# Side-chain preferences of a nanobody designed against a HIRAN domain protein

The target is a HIRAN domain-containing protein from Roseobacteraceae, and the sequence used may represent a single domain of it. The site combines an N-terminal strand, helical surfaces and a proline-rich C-terminal stretch. The binder is a 113-residue nanobody (VHH). All structures and outcomes described here are computed, and none comes from experiment.

Target sequence: MQVLIYKTSLLRLEVNLCRDAIYLGDPLQLVQEGSDDVAAFVKLPSRLPFGIGKARKVRAGYLENHAKKLIVPALAKGGQLRVRIVEIQAGHLNSEGIDMISISVWGDPADIIPTVPLGRIVSPTVA

Starting nanobody: QVQLQESGGGLVQAGGSLRLSCAASGNLSDFPVMGWYRQAPGKEREFVAAIFLPGNTYYADSVKGRFTISRDNAKNTVYLQMNSLKPEDTAVYYCASILDLYWGQGTQVTVSS

Here is the predicted structure of the unmutated complex.
């Protein structure tokens, strides 16, 4: 296991740091959604009283493009990833008024790096 | 669009050292994984080494301990330091933006016994 992404921000947050029990070090699960997005899921406590029921799996947000490009190959191979919250900034404590969550991603570089290229490689014109 | 240009290849005796350079026309920070592949005559192209944006590295078993990949962001360049070279290391070496599948033109490395 090596660091693949030291720190990257989640986009389009769907959780609220004032309401939801989200803390530094919390694990996340990355899931590819459709062709274009990688979502990050966090477990939140049950809404039922006295701890009754199961933890809820809730979408926290999405990976930004540079992180997505790196992680999609690992997800396609079913590679093991360790994903943790490494930075939280509550919206009421910053000038933007927006919650911010950053994560780290650890994994096996072998799940990202092709060992033998398949077929003919064509130089694309896309930057 | 990125262009990659390798340099530093040549002829060297077994046990010798060589440093390859890969100059990129784009910003290396836009490419999460840069690396090197090689192709010996009559063989398939194979992975050699990679460097990730955080600075961590990954090597093929055949070169681990002998080759070192590094990057210089100020010069927008990736390096491959090759030590303790063997005749089996003879190949054309290609710089790559691994996830984007951009390749350089290649540089020949020949290790004589």
């Amino acid at each position: 296991m090596q660091v693949l992404i030291y720190k990257t921000s989640l986009l389009r947050l769907e959780v609220n740091l004032c309401r939801d029990a989200i803390y530094l070090g919390d694990p996340l699960q990355l899931v590819q959604e459709g062709s274009d997005d990688v979502a990050a899921f966090v477990k939140l406590p049950s809404r039922l009283p006295f701890g009754i029921g199961k933890a809820r799996k809730v979408r926290a947000g999405y990976l930004e493009n540079h992180a997505k490009k790196l992680i999609v190959p690992a997800l396609a191979k079913g590679g093991q990833l360790r994903v943790r919250i490494v930075e939280i900034q509550a919206g009421h404590l910053n000038s933007e008024g927006i919650d911010m969550i950053s994560i780290s991603v650890w994994g096996d570089p072998a799940d990202i790096i092709p060992t033998v290229p398949l077929g003919r490689i064509v130089s694309p014109t896309v930057a | 669009q990125v262009q990659l240009q390798e340099s530093g290849g040549g002829l060297v005796q077994a046990g010798g050292s060589l440093r390859l350079s890969c100059a990129a026309s784009g910003n290396l920070s836009d490419f999460p994984v840069m690396g090197w592949y090689r192709q010996a005559p009559g063989k398939e192209r194979e992975f050699v080494a990679a460097i990730f944006l955080p600075g961590n590295t990954y090597y093929a078993d055949s070169v681990k301990g002998r080759f070192t990949i590094s990057r210089d962001n100020a010069k927008n360049t990736v390096y491959l330091q090759m030590n303790s070279l063997k005749p089996e290391d003879t190949a054309v070496y290609y710089c790559a933006s691994i996830l984007d599948l951009y390749w350089g033109q290649g540089t020949q490395v020949t290790v004589s016994s």

Numbering runs sequentially along each chain and follows no antibody scheme. On the target, the strand includes Q2 to L4, helices contribute H66, K69, L70, P109, A110 and I112, and a loop continues from I113. All mutations are in the nanobody, and each variant is built on and compared with the baseline, the best design up to that point.

## 1. F52V

F52V is predicted to be damaging. In the starting design, this CDR2 phenylalanine lies against target L4, L70, P109 and I113, whereas the valine variant cannot be placed reliably on the target. Valine is hydrophobic too, but probably too short to span this patch. The starting design remains the baseline.

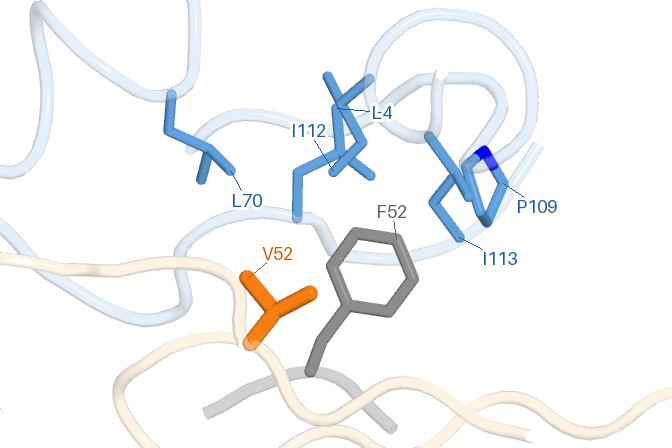
F52V near target L4, L70, P109, I112 and I113, with the old side chain gray, the new one orange and target residues blue. Each close-up shows one of several predicted models, with close polar atoms joined by dashes; the text follows the consensus of the predictions, so the two can differ.

## 2. V33M + Y58M + I98R

This combination is expected to reduce affinity. In the baseline, V33 of CDR1 grazes target L70, I112 and I113, Y58 of CDR2 covers target P109, A110 and I113, and I98 of CDR3 meets target I113 and P114. The variant has no dependable binding mode. Arginine's charge may suit these nonpolar neighbours poorly, although either methionine could also be responsible.

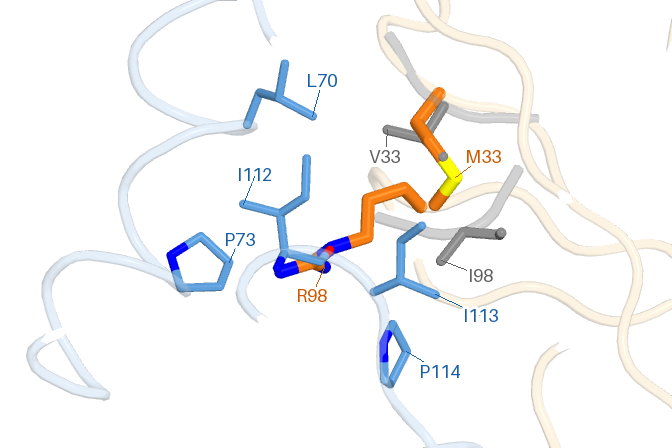
I98R and V33M near target L70, P73, I112, I113 and P114.

## 3. D30Y + Y58L

The prediction for D30Y + Y58L is damaging, and the placement becomes uncertain. CDR1 residue D30 only brushes target K69, so the larger loss may be the Y58 ring, whose flat face suits target P109 and its neighbours. Removing a negative charge near the lysine could also contribute.

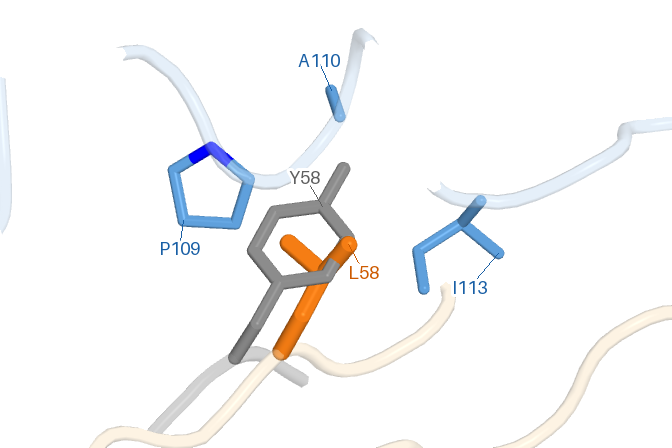
Y58L beside target P109, A110 and I113.

## 4. P32W + N56F + Y58I

These mutations together are expected to reduce affinity, leaving no trustworthy model of the complex. P32 in CDR1 originally rests on target K69 and L70, while N56 in CDR2 hydrogen-bonds to target Q2 and the backbone of V3. Phenylalanine cannot form those bonds, tryptophan needs far more room than proline, and the Y58 ring is removed again. Any of these could matter.

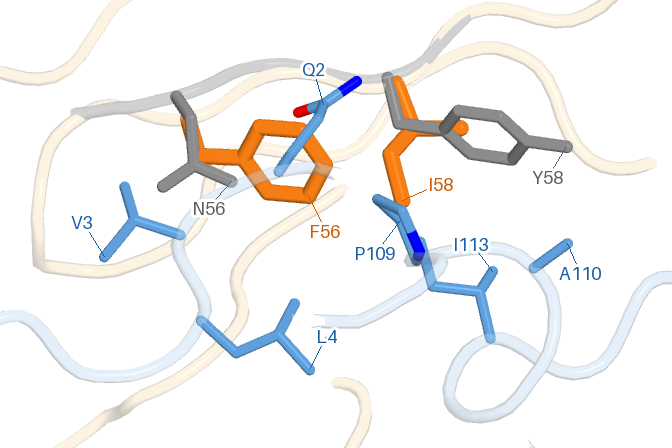
N56F and Y58I, laid onto the earlier pose, with target Q2, V3, L4, P109, A110 and I113.

## 5. Y58G + L99N

This pair is predicted to be damaging. Glycine removes the side chain covering target P109, A110 and I113, and asparagine puts a polar amide where CDR3 residue L99 meets target L70 and I112. Both give up nonpolar surface, which plausibly explains why no clear binding mode emerges.

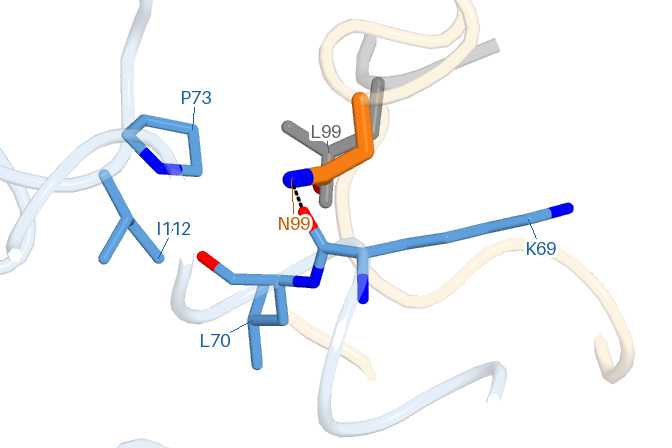
L99N near target K69, L70, P73 and I112.

## 6. N56D + D100F + Y102W

Lower affinity is expected for this variant, which also cannot be positioned with confidence. In CDR3, D100 forms a salt bridge with target K69 that phenylalanine cannot replace, while Y102 has no consistent contact. Aspartate at 56 keeps asparagine's shape but loses its hydrogen-bond donor. The polar losses are likely causes, though neither is tested alone.

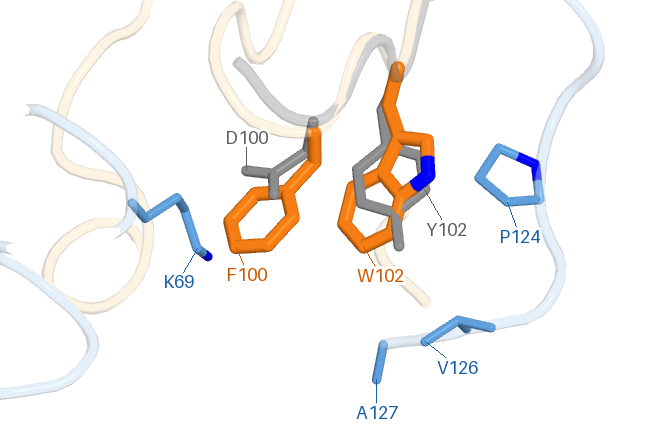
Y102W and D100F, laid onto the earlier pose, with target K69, P124, V126 and A127.

## 7. F31Q

F31Q is predicted to be tolerated, with little change. Neither side chain at this CDR1 position engages the target consistently, so the ring appears dispensable. Binder L99 loses its contact with target I112 at no evident cost. The mutation is not retained here.

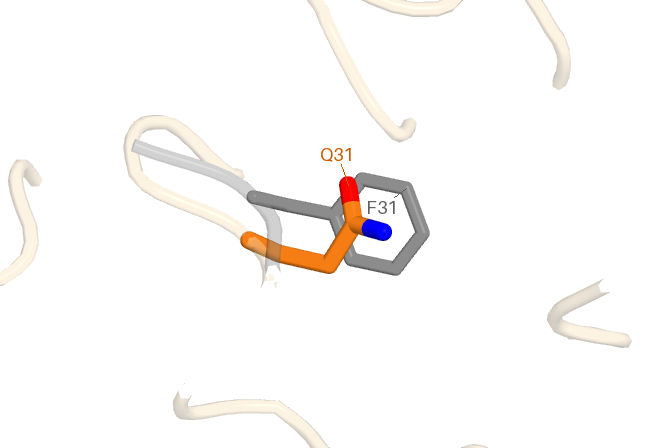
F31Q, with no target residue close enough to be drawn.

## 8. D30W + F52L + L99Y

This set is expected to reduce affinity, and its binding mode is unresolved. Large rings replace binder D30 beside target K69 and binder L99 beside target L70 and I112, while leucine shrinks the side chain at 52. The result agrees with F52V, but crowding by the new rings is also possible.

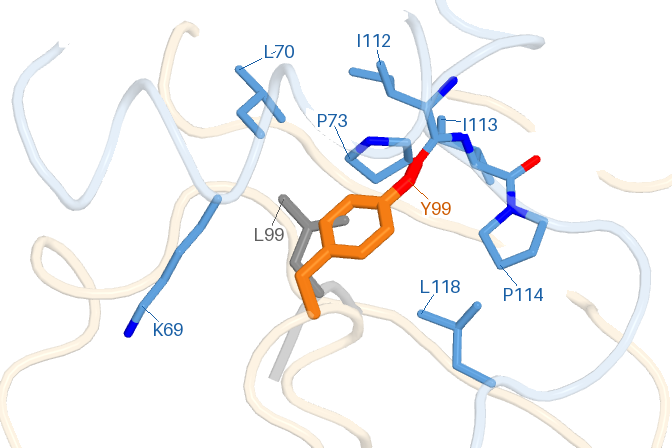
L99Y among target K69, L70, P73, I112, I113, P114 and L118.

## 9. F31Q + L53Y + L101I

This combination is predicted to be strongly advantageous and becomes the baseline. None of the original side chains holds a consistent contact. Now Y53 in CDR2 lies along target H66, A67 and L70 and hydrogen-bonds to target E64 and the A67 backbone, as its ring and hydroxyl together allow. I101 in CDR3 reaches target L118. Elsewhere, the binder's S29 backbone bonds to target H66, and binder L99 leaves target I112.

Q31 still makes no regular contact and was neutral alone, so Y53 and I101 are the likelier contributors, in unknown shares.

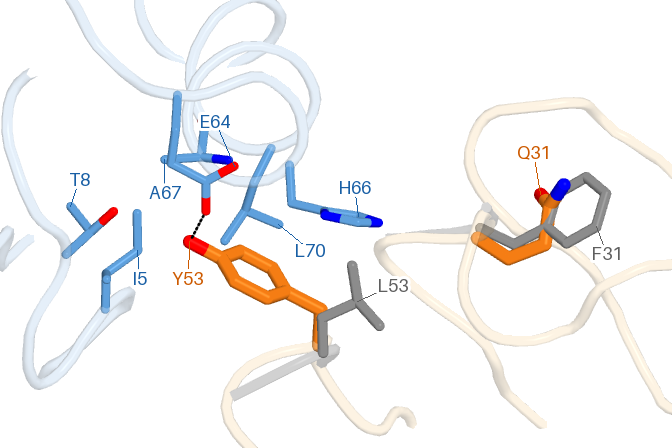
L53Y and F31Q, with the old binder laid onto the new pose, near target I5, T8, E64, H66, A67 and L70.

## 10. V33L + P54N + I101V

These substitutions are predicted to be damaging. L33 presses more firmly on target L70 and I113 than valine does, but N54 in CDR2 only skims target L4, I5 and Y6, where proline sat against I5. V101 gives up target L118 for a faint touch on V122. Binder Y53 also loses its bond to the target A67 backbone, and binder I98 leaves target I113. The losses appear to outweigh the local gain.

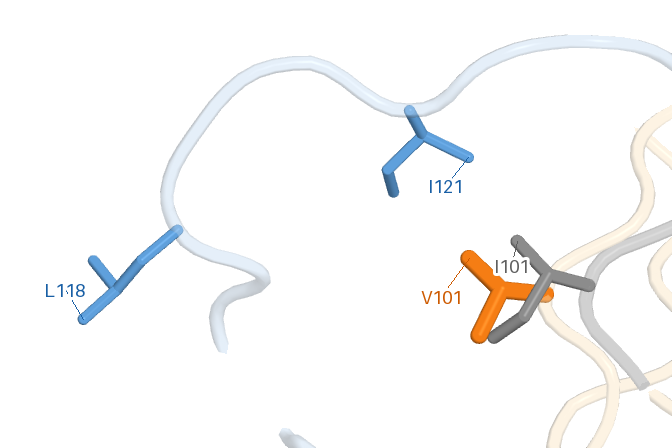
I101V near target L118 and I121.

## 11. F52D + N56Q

F52D + N56Q is expected to reduce affinity sharply, and no credible placement remains. Aspartate brings a charge to the spot where F52 contacts target L4, L70, I112 and I113, probably a costly mismatch. Glutamine keeps the amide with which N56 now bonds to the target backbone at V3 and L4, but its extra length may spoil the geometry.

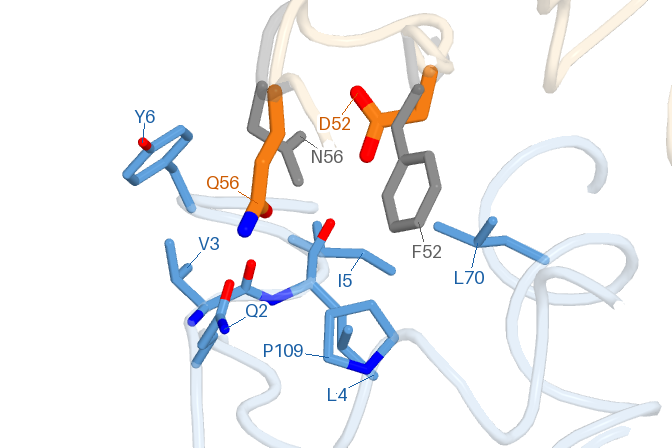
F52D and N56Q, laid onto the earlier pose, with target Q2 to Y6, L70 and P109.

## 12. S29Q + D30N

This CDR1 pair is predicted to be severely damaging, with the binding mode left uncertain. S29 bonds to target H66 through its backbone, and D30 lightly touches target H66 and K69. Such modest contacts do not explain so large an effect, although losing the negative charge near K69 may play a part.

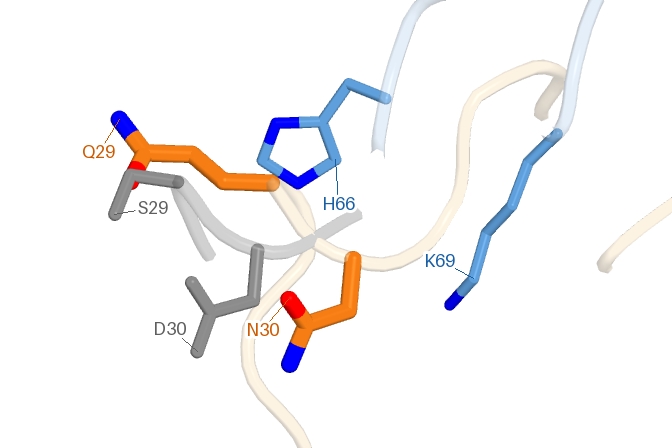
D30N and S29Q near target H66 and K69.

## 13. P32I + Y58D

A large reduction in affinity is expected here, again without a reliable placement. The baseline sets P32 against target K69, and Y58 against target Q2, P109 and I113. Aspartate seems ill suited to the mostly nonpolar surface under Y58. Every variant replacing this tyrosine has fared worse, though always with other mutations present.

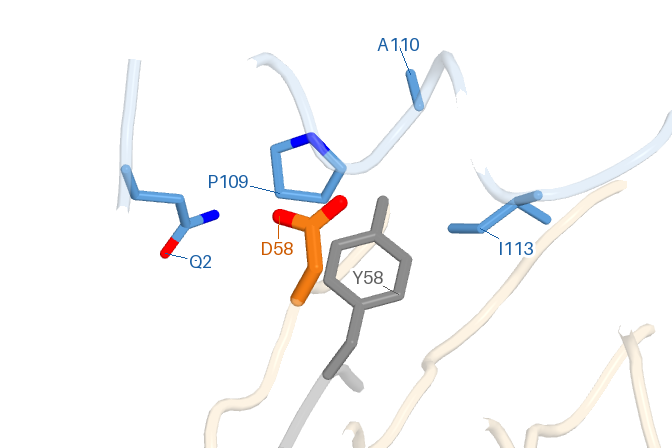
Y58D near target Q2, P109, A110 and I113.

## 14. S29H

S29H is expected to enhance affinity and is carried forward. The backbone hydrogen bond to target H66 survives, and the new imidazole also rests against that histidine, offering a surface that serine lacks. This probably underlies the gain, though binder Q3 also acquires a contact with target T125.

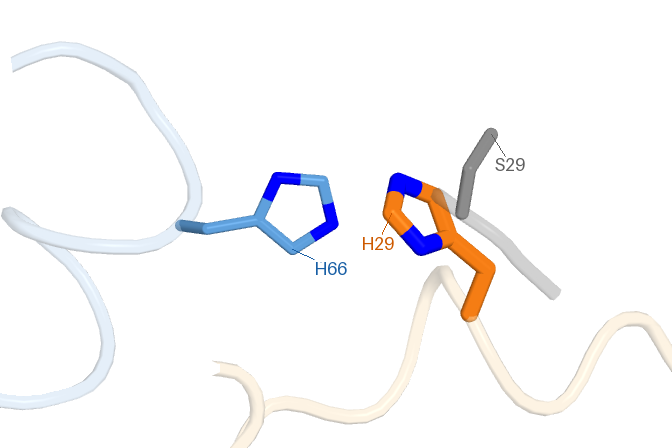
S29H beside target H66.

## 15. L99P + Y102Q

L99P + Y102Q is predicted to be advantageous, giving a new baseline. L99 by now only grazes target K69, L70, P73 and I112, whereas proline settles against K69 and L70 and may stiffen CDR3. Position 102 has no lasting contact in either form.

The nanobody also shifts. Its Q31 bonds to the target K7 backbone, its V33 meets target L70 and its F52 meets target P109. It loses the H29 backbone bond to target H66, the P32 contact with target K69 and the Q3 contact with target T125. Proline is the more obvious cause, but Q102 cannot be excluded.

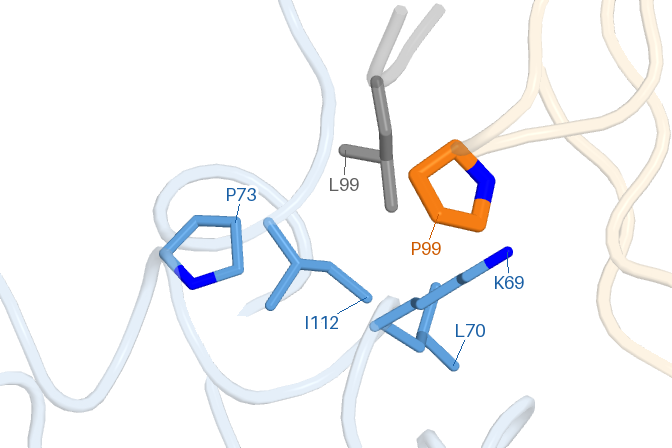
L99P near target K69, L70, P73 and I112.

## 16. I101G

Reduced affinity is expected from I101G. In the current baseline, isoleucine leans on target P117, and glycine has no side chain to maintain that contact. Lost hydrophobic surface, perhaps with a more flexible CDR3, would account for the result.

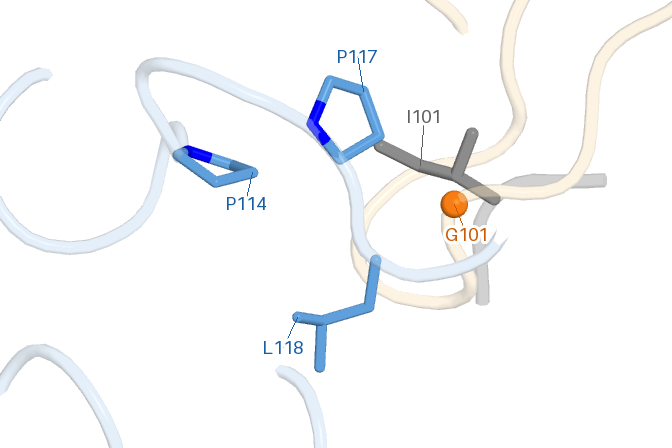
I101G near target P114, P117 and L118.

## 17. F52L + I98Y + P99L

This variant is predicted to be highly damaging. L52 keeps target L4 and I112 and adds L70 and I113, but loses P109. Y98 contacts target P114 in place of I113, and L99 retains target K69 without L70.

As the nanobody moves, its P32, A50 and Y53 gain target L70, I113 and H66 respectively, while its H29, Q31 and V33 lose target H66, K7 and L70. With so many exchanges, the contacts alone do not explain the size of the drop.

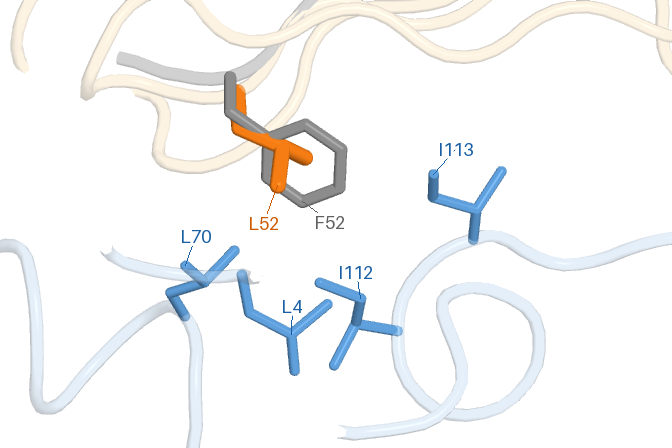
F52L, with the old binder laid onto the new pose, near target L4, L70, I112 and I113.

## 18. P99A

P99A is expected to reduce affinity. Alanine fails to hold target K69 and L70, and the nanobody repositions. Its P32 takes up those residues and its H29 regains the backbone bond to target H66, but its Q31, F52 and N56 lose their links to target K7, P109 and Q2 respectively. This single change supports a role for the proline ring, whether through contact or loop shape.

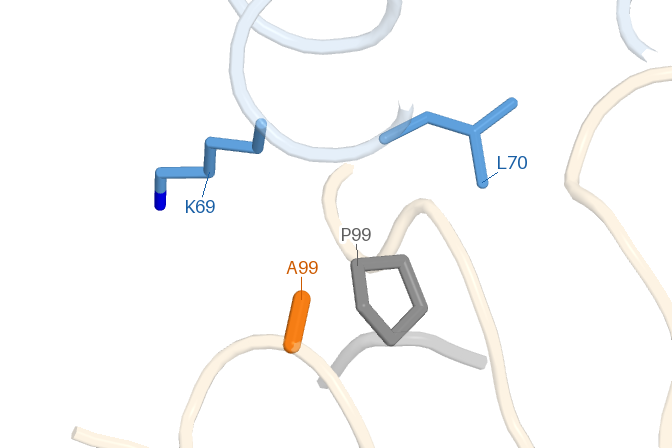
P99A beside target K69 and L70.

## 19. P32E

The prediction is that P32E is tolerated, leaving affinity about the same. P32 has no persistent contact in this baseline, while glutamate hydrogen-bonds to target H66. Binder Q31 gains a bond to the target Y6 backbone, and binder N56 lies closer against target Q2. The new bonds may merely offset the cost of taking polar groups out of water. The mutation is not kept.

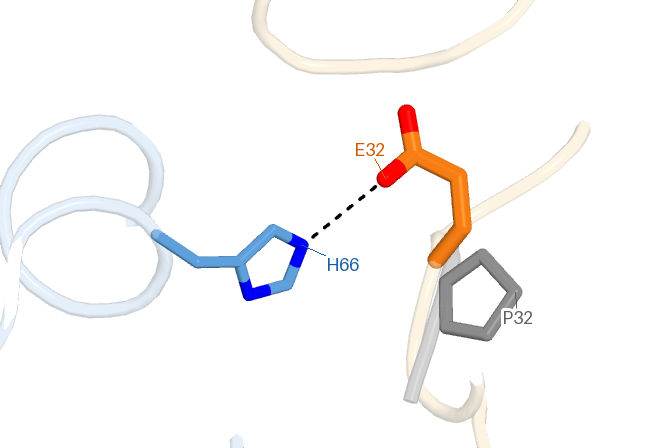
P32E beside target H66.

## The resulting design and the target's preferences

The best design is variant 15, which carries S29H + F31Q + L53Y + L99P + L101I + Y102Q. It is predicted to be far better than the starting nanobody, and its interface is modelled with confidence.

Final nanobody: QVQLQESGGGLVQAGGSLRLSCAASGNLHDQPVMGWYRQAPGKEREFVAAIFYPGNTYYADSVKGRFTISRDNAKNTVYLQMNSLKPEDTAVYYCASIPDIQWGQGTQVTVSS

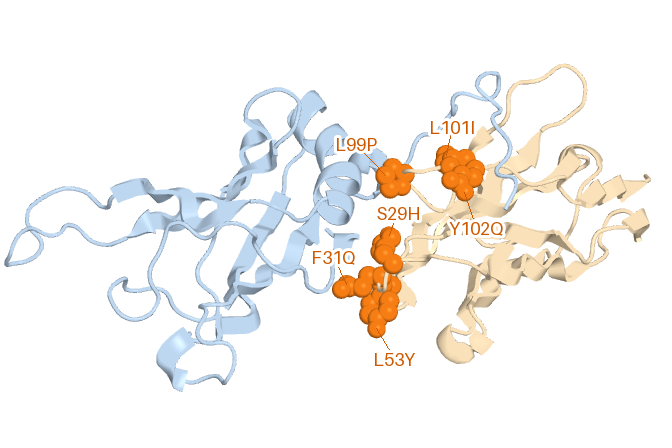
The final complex, with the target pale blue, the nanobody pale orange and side chains that differ from the start as orange spheres.

The predictions favor a hydrophobic centre. Binder F52 covers target L4, P109 and I112, binder Y58 covers target P109, A110 and I113, and binder F47 and I98 also meet I113. Aromatic rings appear to suit 52 and 58, although only 52 is tested alone. Along the target's C-terminal loop, P117 is met by binder I101 and by framework Y37 and W103, with Y37 also bonding to the target P114 backbone.

At the helix bearing target H66, K69 and L70, the predictions favor histidine at binder position 29 and proline at 99, with V33 against L70 and D100 forming a salt bridge to K69. Near the target's N-terminus, binder N56 supplies a short amide for Q2 and the V3 backbone, and binder Q31 bonds to the K7 backbone. Binder Y53 arrives with the largest predicted gain, but ends up beside target Y6 along with binder P54, so its early helix contacts may not be essential.

The predictions argue against shrinking binder positions 52, 99 or 101 to valine, alanine or glycine respectively. Less directly, they disfavor charges in the hydrophobic centre and replacement of D30, N56, Y58 or D100. An added hydrogen bond at the edge, as with P32E, need not improve predicted affinity.